A nanobody against a Bacteroidota acylphosphatase, edit by edit

Our target is an acylphosphatase from Bacteroidota: MLRHYNITVKGRVQGVAFRFNAQAEASKLDLTGYVKNLADGDVYIEAEGDEEKINKFINWCYVGPRLAQVQEVIAEESETKGFQTFELKR

Our starting design is this nanobody: EVQLVESGGGLVQTGDSLRLSCAASGSISNVHVMAWFRQAPGKQRELVARVLPGDILQYADFAKVRFTISRDTAKQTVYLQMSSLRPEDTAVYYCAVRVNLRRYWGQGTQVTVSS

This is the structural model for those sequences.
Amino acid sequence: MLRHYNITVKGRVQGVAFRFNAQAEASKLDLTGYVKNLADGDVYIEAEGDEEKINKFINWCYVGPRLAQVQEVIAEESETKGFQTFELKR
Amino acid sequence: EVQLVESGGGLVQTGDSLRLSCAASGSISNVHVMAWFRQAPGKQRELVARVLPGDILQYADFAKVRFTISRDTAKQTVYLQMSSLRPEDTAVYYCAVRVNLRRYWGQGTQVTVSS
């Protein structure tokens, strides 16, 4: 069943290649959506796909790439938007 | 519904140890993340430690040496062993769990460390 989640990753998560690695991880999990940096220092993600795959992606977000220091991952379900790819946004 | 019950807090002296427990009950078939947070008076709540799937452990920098997180999967209980306690560890300690895609919080247990 296609699900959509808005995910906020808090911590020392910018400048550590988080977005690049998140795109790679989401692609491996067949998720669509995007990842971007927010002005407040958070990383923001919208992810669509299978609920089990979204769970695995969120679990990865708690770890992130090696230099990341993830404080919190907040996930909220929202309406699907029909993303076709998983985009790395600036 | 998921319910969390923390226990093990109390008043102790500098240098003492405490073990906090948090038992999860209710609809808990898929517990993915179990964690401890703390909030001191006038401060923001901060991560202490968490257990991820595959028993991957993460600690805040202040906790890495003195605190140990563990879980008992059969009891769906997460523990925080705190050693060499200091006055700055005084806070309300909160248990948090993620079941599927929802996060649940306990009501907190007070830890007070006197000089």

Residues are numbered sequentially along each chain, not by an antibody scheme. Every structure here is computed, and every verdict on binding comes from a prediction about the interface, not from a measurement.

The nanobody sits against a target helix and a neighbouring strand. From CDR1, H32 rests on the target's N55 and V33 on its Y62. From CDR2, R50, L52 and Q58 gather around Y62, while P53 meets the target's N59. From CDR3, R98 and L101 lie along the helix, and R103 reaches the target's E72 on the strand. Edits always name nanobody residues.

We begin with Q58I, replacing a CDR2 glutamine that hydrogen-bonds to the backbone of the target's Y62. Does binding go up, go down or stay flat? Down, in the prediction. The isoleucine leans on the target's V63 but has no polar group to offer the backbone, and the greasy contact apparently does not repay the lost bond.

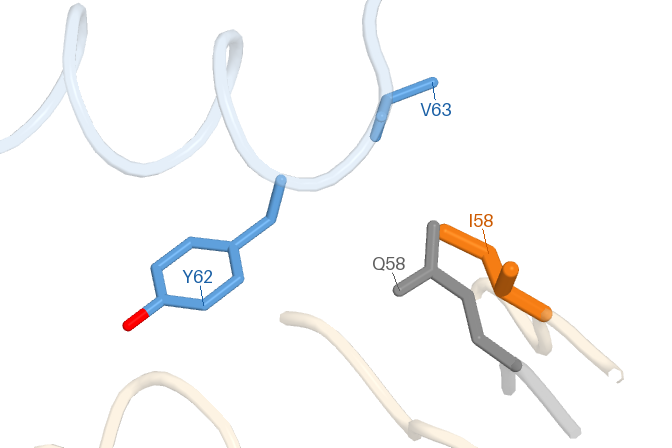
Q58I beside the target's Y62 and V63, with the old side chain gray, the new one orange and target residues blue. Each close-up shows one of several predicted models, with close polar atoms joined by dashes; some don't hold up in repeat predictions, and the text doesn't count them.

The nanobody's R50 lies against the target's Y62 and hydrogen-bonds to the backbone of V70 and Q71. Is R50V an improvement over the starting design? No, it is predicted to be a large step backward, with no dependable placement on the target. Valine is short and nonpolar, so it presumably cannot bridge from the tyrosine to that backbone.

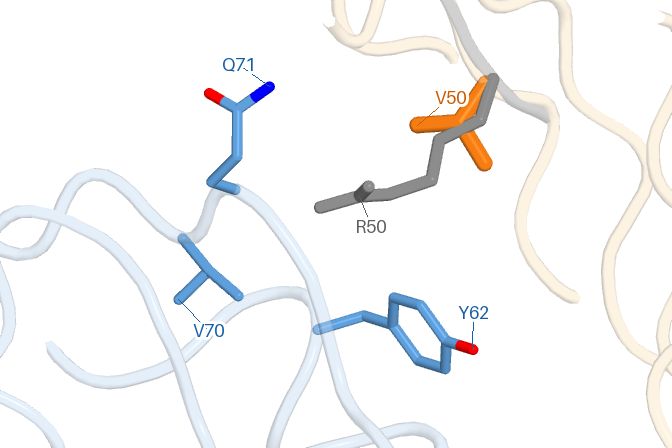
R50V laid onto the earlier design's pose, with the target's Y62, V70 and Q71.

Nearby in CDR2, L52 also rests on the target's Y62. Is L52I better, worse or the same? About the same, as modelled. Isoleucine keeps the tyrosine contact, probably because it offers similar hydrophobic bulk with different branching. We keep leucine.

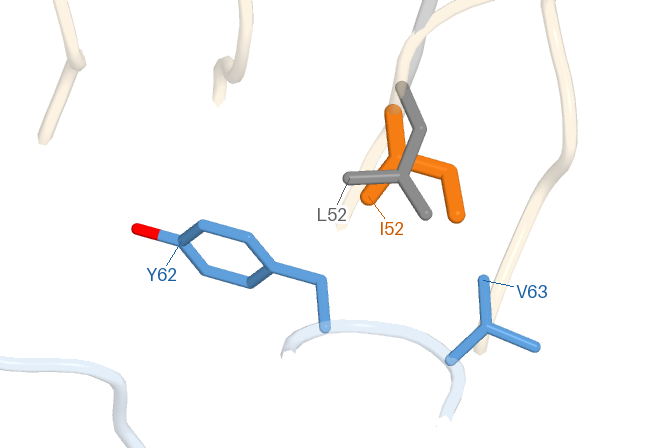
L52I with the target's Y62 and V63.

In CDR3, L101 nestles among the target's Y5, E51, I54 and N55. Is L101R a good idea or a bad one? A bad one by the prediction: binding drops sharply, and the complex has no settled arrangement. Although the target's E51 might seem a partner for arginine, the patch probably prefers a compact hydrophobic group to a long, charged one.

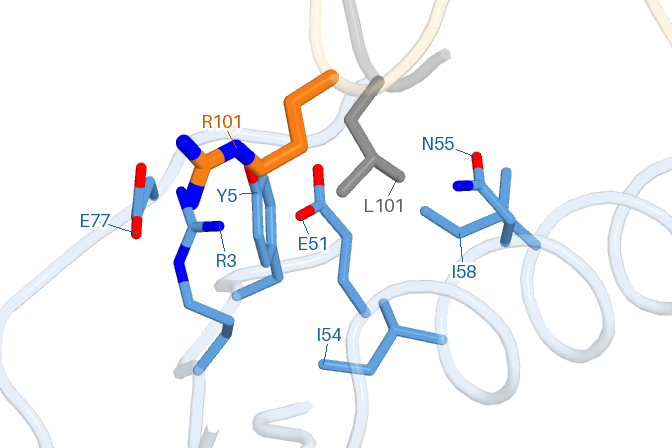
L101R laid onto the earlier design's pose, with the target's R3, Y5, E51, I54, N55, I58 and E77.

L101G takes that same leucine away from the same patch and leaves no side chain. Is this a stronger binder? No, it is predicted to be far weaker, again without a reliable fit. Since both adding charge and removing bulk cost so much, the leucine's own hydrophobic packing seems to be what counts.

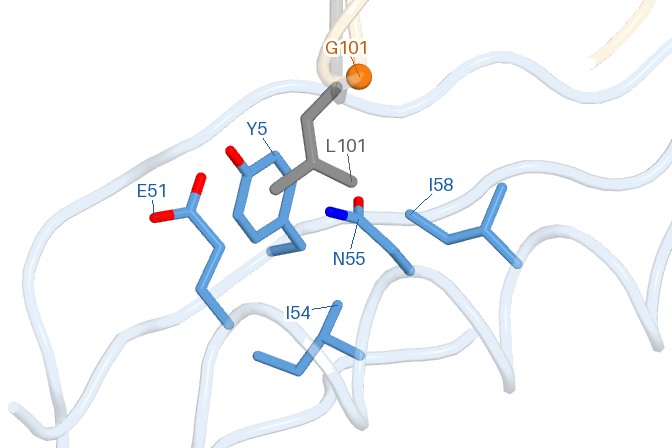
L101G with the target's Y5, E51, I54, N55 and I58.

The nanobody's R103 lies against the target's E72 and forms a salt bridge with it. With R103W, does binding rise, fall or stay flat? Predicted binding falls steeply, and the nanobody's position becomes uncertain. Tryptophan removes the charge and adds a broad, rigid ring system, and this design alone cannot tell us which matters.

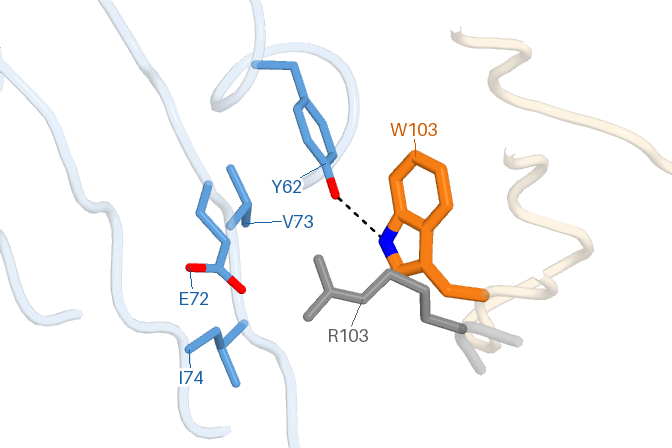
R103W with the target's Y62, E72, V73 and I74.

Over in CDR1, V33 is another residue pressed against the target's Y62. Does V33F improve on the starting design? No, it is a major setback in the prediction, and no convincing complex emerges. Aromatic rings can stack well, but there is probably too little room here for phenylalanine.

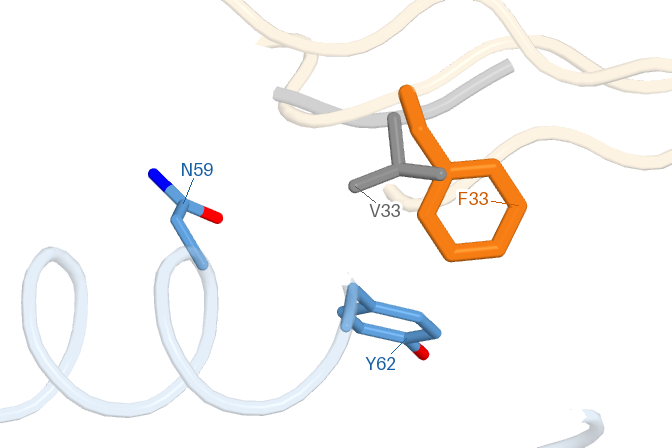
V33F with the target's N59 and Y62.

R103H puts histidine in place of the arginine that pairs with the target's E72. Better, worse or the same? Better, as computed, and this becomes the best design so far. The histidine only grazes the target's Y62, V73, I74 and A75, and the nanobody's P53 loses contact with the target's N59. These contacts do not explain the gain. They do suggest that this salt bridge is dispensable, and that tryptophan's trouble was its bulk.

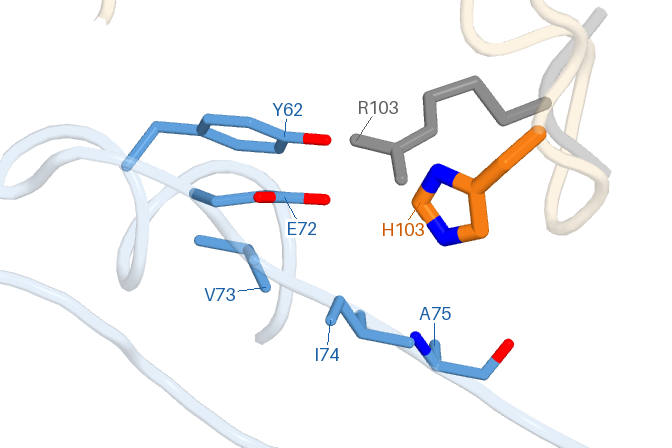
R103H with the target's Y62, E72, V73, I74 and A75.

Carrying H103 forward, we make R50I and R98T together. The nanobody's R50 holds the target's Y62 and the V70 and Q71 backbone. Its R98 now hydrogen-bonds to the target's N55, N59 and Y62 and lies against I58 and Y62. Good idea or bad? Bad, says the prediction: binding falls a long way, and the placement cannot be trusted. Both replacements likely lack arginine's reach, though we cannot divide the blame between them.

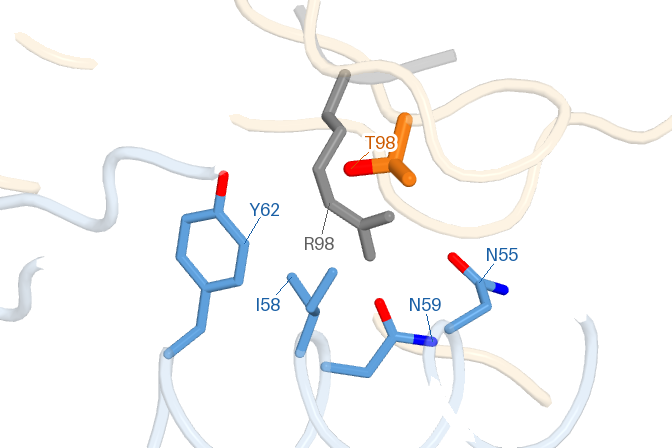
R98T with the target's N55, I58, N59 and Y62.

R98K alone keeps a long, positive side chain where arginine meets the target's N55, I58, N59 and Y62. Is it stronger than the best design so far? No, it is modelled as much weaker. Lysine keeps those contacts except the hydrogen bond to Y62. Elsewhere, the nanobody's H103 gains a bond to Y62, and its F37 touches the target's E72. Arginine's flat tip, which donates hydrogen bonds in several directions, may suit this spot better than lysine's single amine.

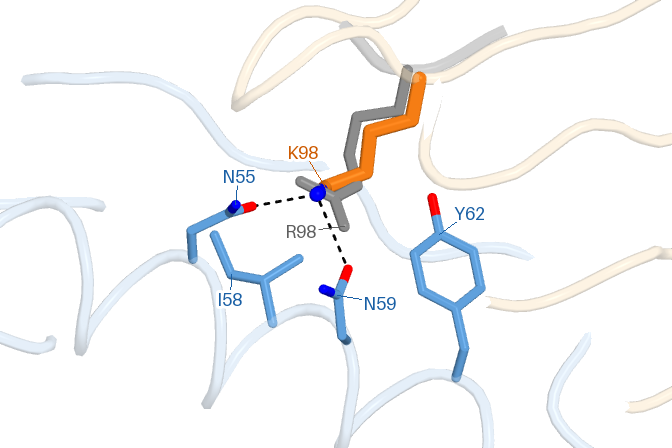
R98K with the target's N55, I58, N59 and Y62.

V31D puts a negative charge at a CDR1 position with no lasting target contact. Up, down or flat? Up, in the prediction, so D31 joins H103 in the best design so far. The aspartate makes no lasting contact either, but the nanobody's H103 now hydrogen-bonds to the target's Y62 and the backbone of V73. The effect appears indirect, perhaps through loop shape or overall charge.

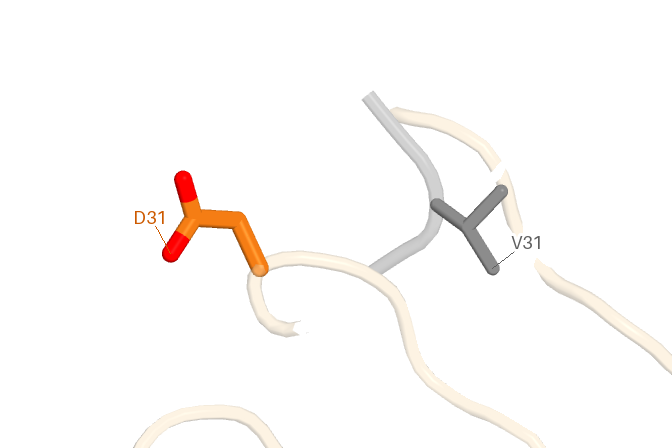
V31D, with the old nanobody laid onto the new pose and no target residue close enough to draw.

With D31 in place we revisit R98K, where arginine still engages the target's N55, I58, N59 and Y62. Is it an improvement in this setting? No, it is a predicted step backward. Lysine bonds to N55 and N59 and rests on I58 but loses Y62 altogether, while the nanobody's H103 lets go of the target's V73 backbone. In both settings lysine misses the hydrogen bond to Y62, suggesting that positive charge alone is not enough.

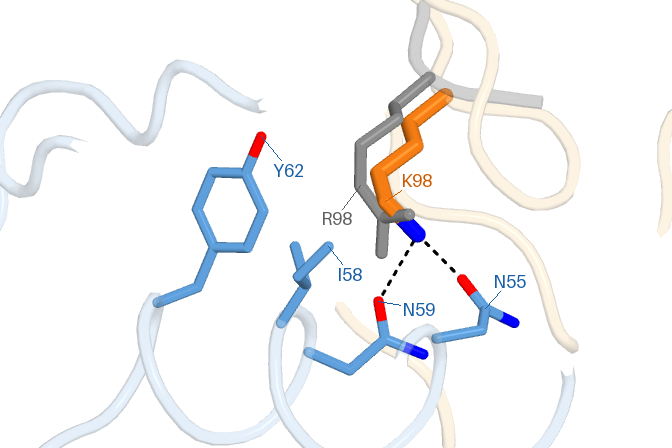
R98K in the D31 design, with the target's N55, I58, N59 and Y62.

L52F swaps the CDR2 leucine lying on the target's Y62 for an aromatic ring. Is it better than the best design so far, worse or the same? Far worse, as predicted, with no well-defined way of sitting on the target. Isoleucine was tolerated here, so the likely problem is the ring's size and shape.

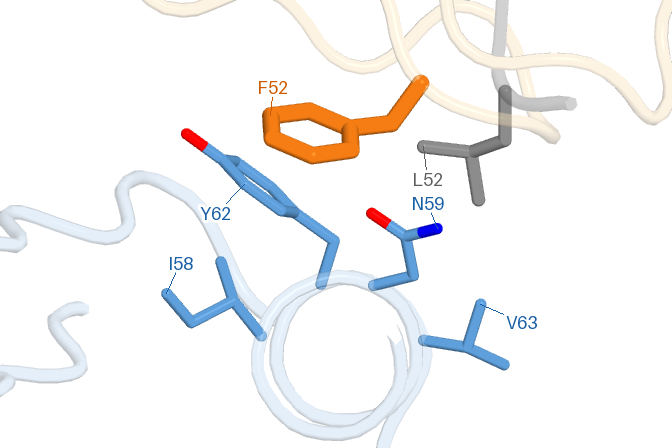
L52F with the target's I58, N59, Y62 and V63.

Now take V33I and H103S together. The valine rests on the target's Y62, and the histidine hydrogen-bonds to Y62 and the V73 backbone. Is the pair a good idea? Yes, predicted affinity rises, and both edits enter the best design so far. The nanobody's I33 touches the target's N59 as well as Y62, while S103 has no regular contact. Its R98 gives up bonds to the target's N55 and N59 and takes over the V73 backbone. Isoleucine may fill space that valine left, and serine may make room for R98, but neither edit can be credited alone.

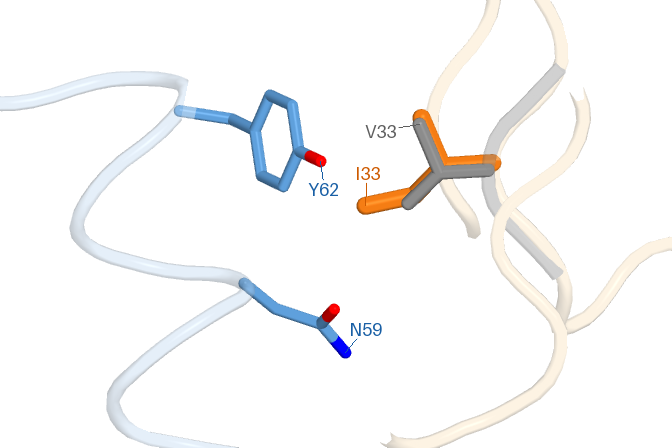
V33I with the target's N59 and Y62.

Another pair is D55G and N100D. The nanobody's D55, in CDR2, has no persistent target contact, and its N100, in CDR3, just brushes the target's N55. Is this design a stronger binder? No, it is expected to be far weaker. G55 stays clear of the target and D100 still brushes N55, but the nanobody's R98 regains its bond to N55 and loses those to Y62 and the V73 backbone. Either edit might have disturbed a loop and drawn the arginine away.

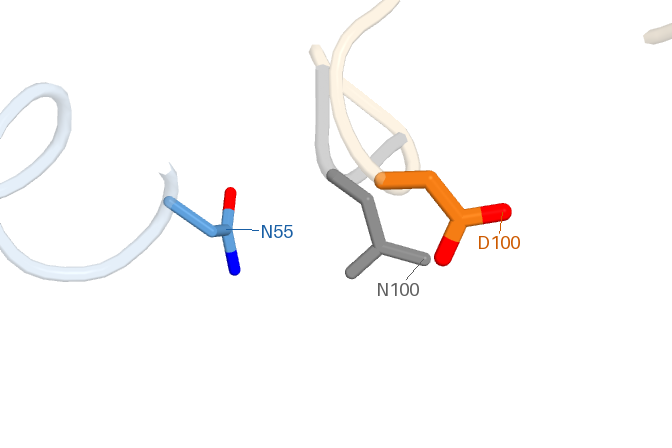
N100D with the target's N55.

N30D changes a CDR1 asparagine that keeps no hold on the target. Does binding go up, down or neither? It is essentially flat in the prediction, and N30 stays. The aspartate finds no partner either, so the gain at neighbouring position 31 is probably not a general reward for negative charge.

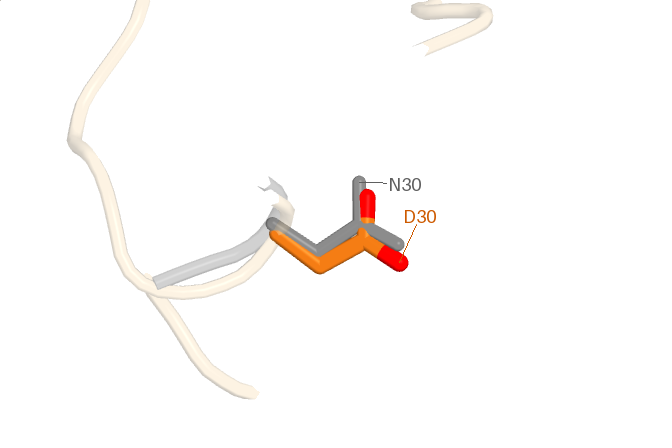
N30D, with no target residue close enough to draw.

In CDR2, I56 likewise lacks a regular target contact. Is I56L an improvement over the best design so far? No, it is computed to be about on par, and I56 stays. Leucine skims the target's V63, presumably too lightly to matter.

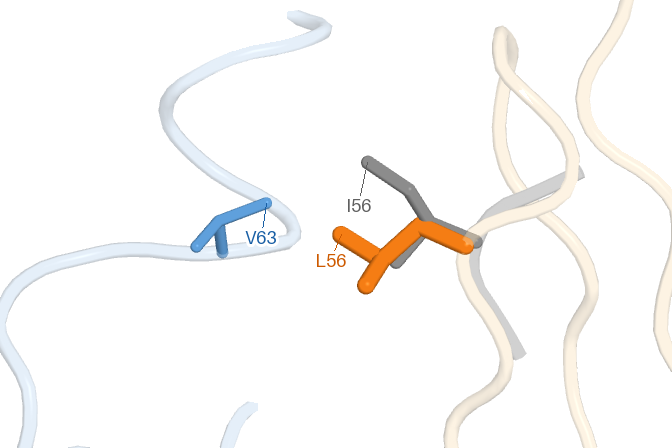
I56L with the target's V63.

R50W and Q58I together replace the arginine that holds the target's Y62 and the V70 and Q71 backbone, and the glutamine bonded to the Y62 backbone. Better, worse or the same? Much worse by the prediction, with no credible docked arrangement. Q58I was already unfavorable alone, so we cannot isolate tryptophan's share. Still, every design lacking R50 fares poorly, which fits a need for its backbone hydrogen bonds.

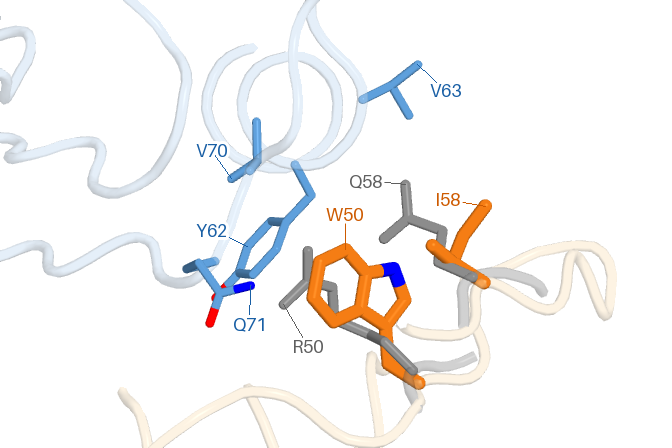
R50W and Q58I laid onto the earlier design's pose, with the target's Y62, V63, V70 and Q71.

I28L alters a CDR1 residue with no sustained target contact. Good idea or bad? Neither, really: predicted binding holds about steady, and I28 stays. Leucine also remains off the interface, where so mild a swap probably changes little.

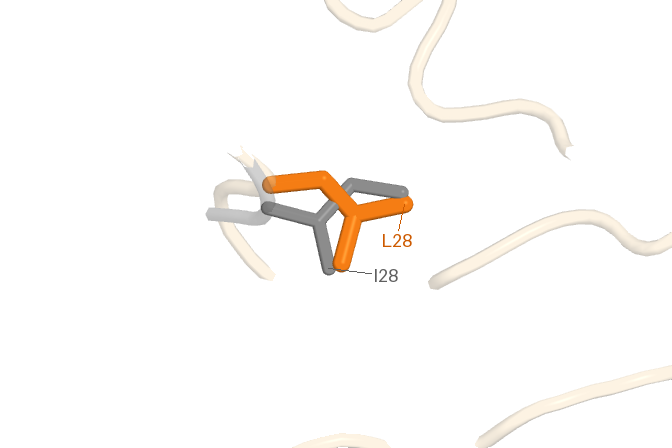
I28L, with no target residue close enough to draw.

The best design overall carries V31D, V33I and R103S, the last reached by way of histidine. It is predicted to bind far better than the start, with a confidently modelled interface. Its sequence is: EVQLVESGGGLVQTGDSLRLSCAASGSISNDHIMAWFRQAPGKQRELVARVLPGDILQYADFAKVRFTISRDTAKQTVYLQMSSLRPEDTAVYYCAVRVNLRSYWGQGTQVTVSS

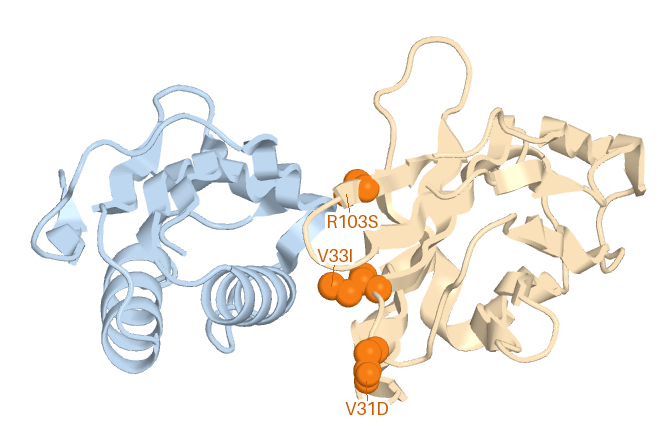
The whole final complex, with the target pale blue, the nanobody pale orange and side chains that differ from the start as orange spheres.

So what does this target want? The predictions favor a binder built around the target's Y62. They favor medium-sized aliphatic side chains against that ring, isoleucine at nanobody position 33 and leucine or isoleucine at 52, and disfavor phenylalanine at either. They also favor leucine at 101, on the target's Y5, E51, I54 and N55 patch, over arginine or glycine.

Around that packing, they favor polar side chains that reach the target's backbone. The nanobody's R50 bonds to V70 and Q71, its Q58 to Y62, and its R98 to V73 while also engaging I58 and Y62. Hydrophobic replacements at 50 and 58 are best avoided, as is even lysine at 98. In the final model the framework joins in, with R45 forming a salt bridge to the target's E72 and the L47 backbone bonding to its Q71, though no edit tests either.

At nanobody position 103, the predictions favor histidine, or serine alongside I33, over arginine and especially tryptophan. Away from the main contacts, they favor aspartate at 31, are indifferent to the mild swaps at 28, 30 and 56, and warn against combining D55G with N100D.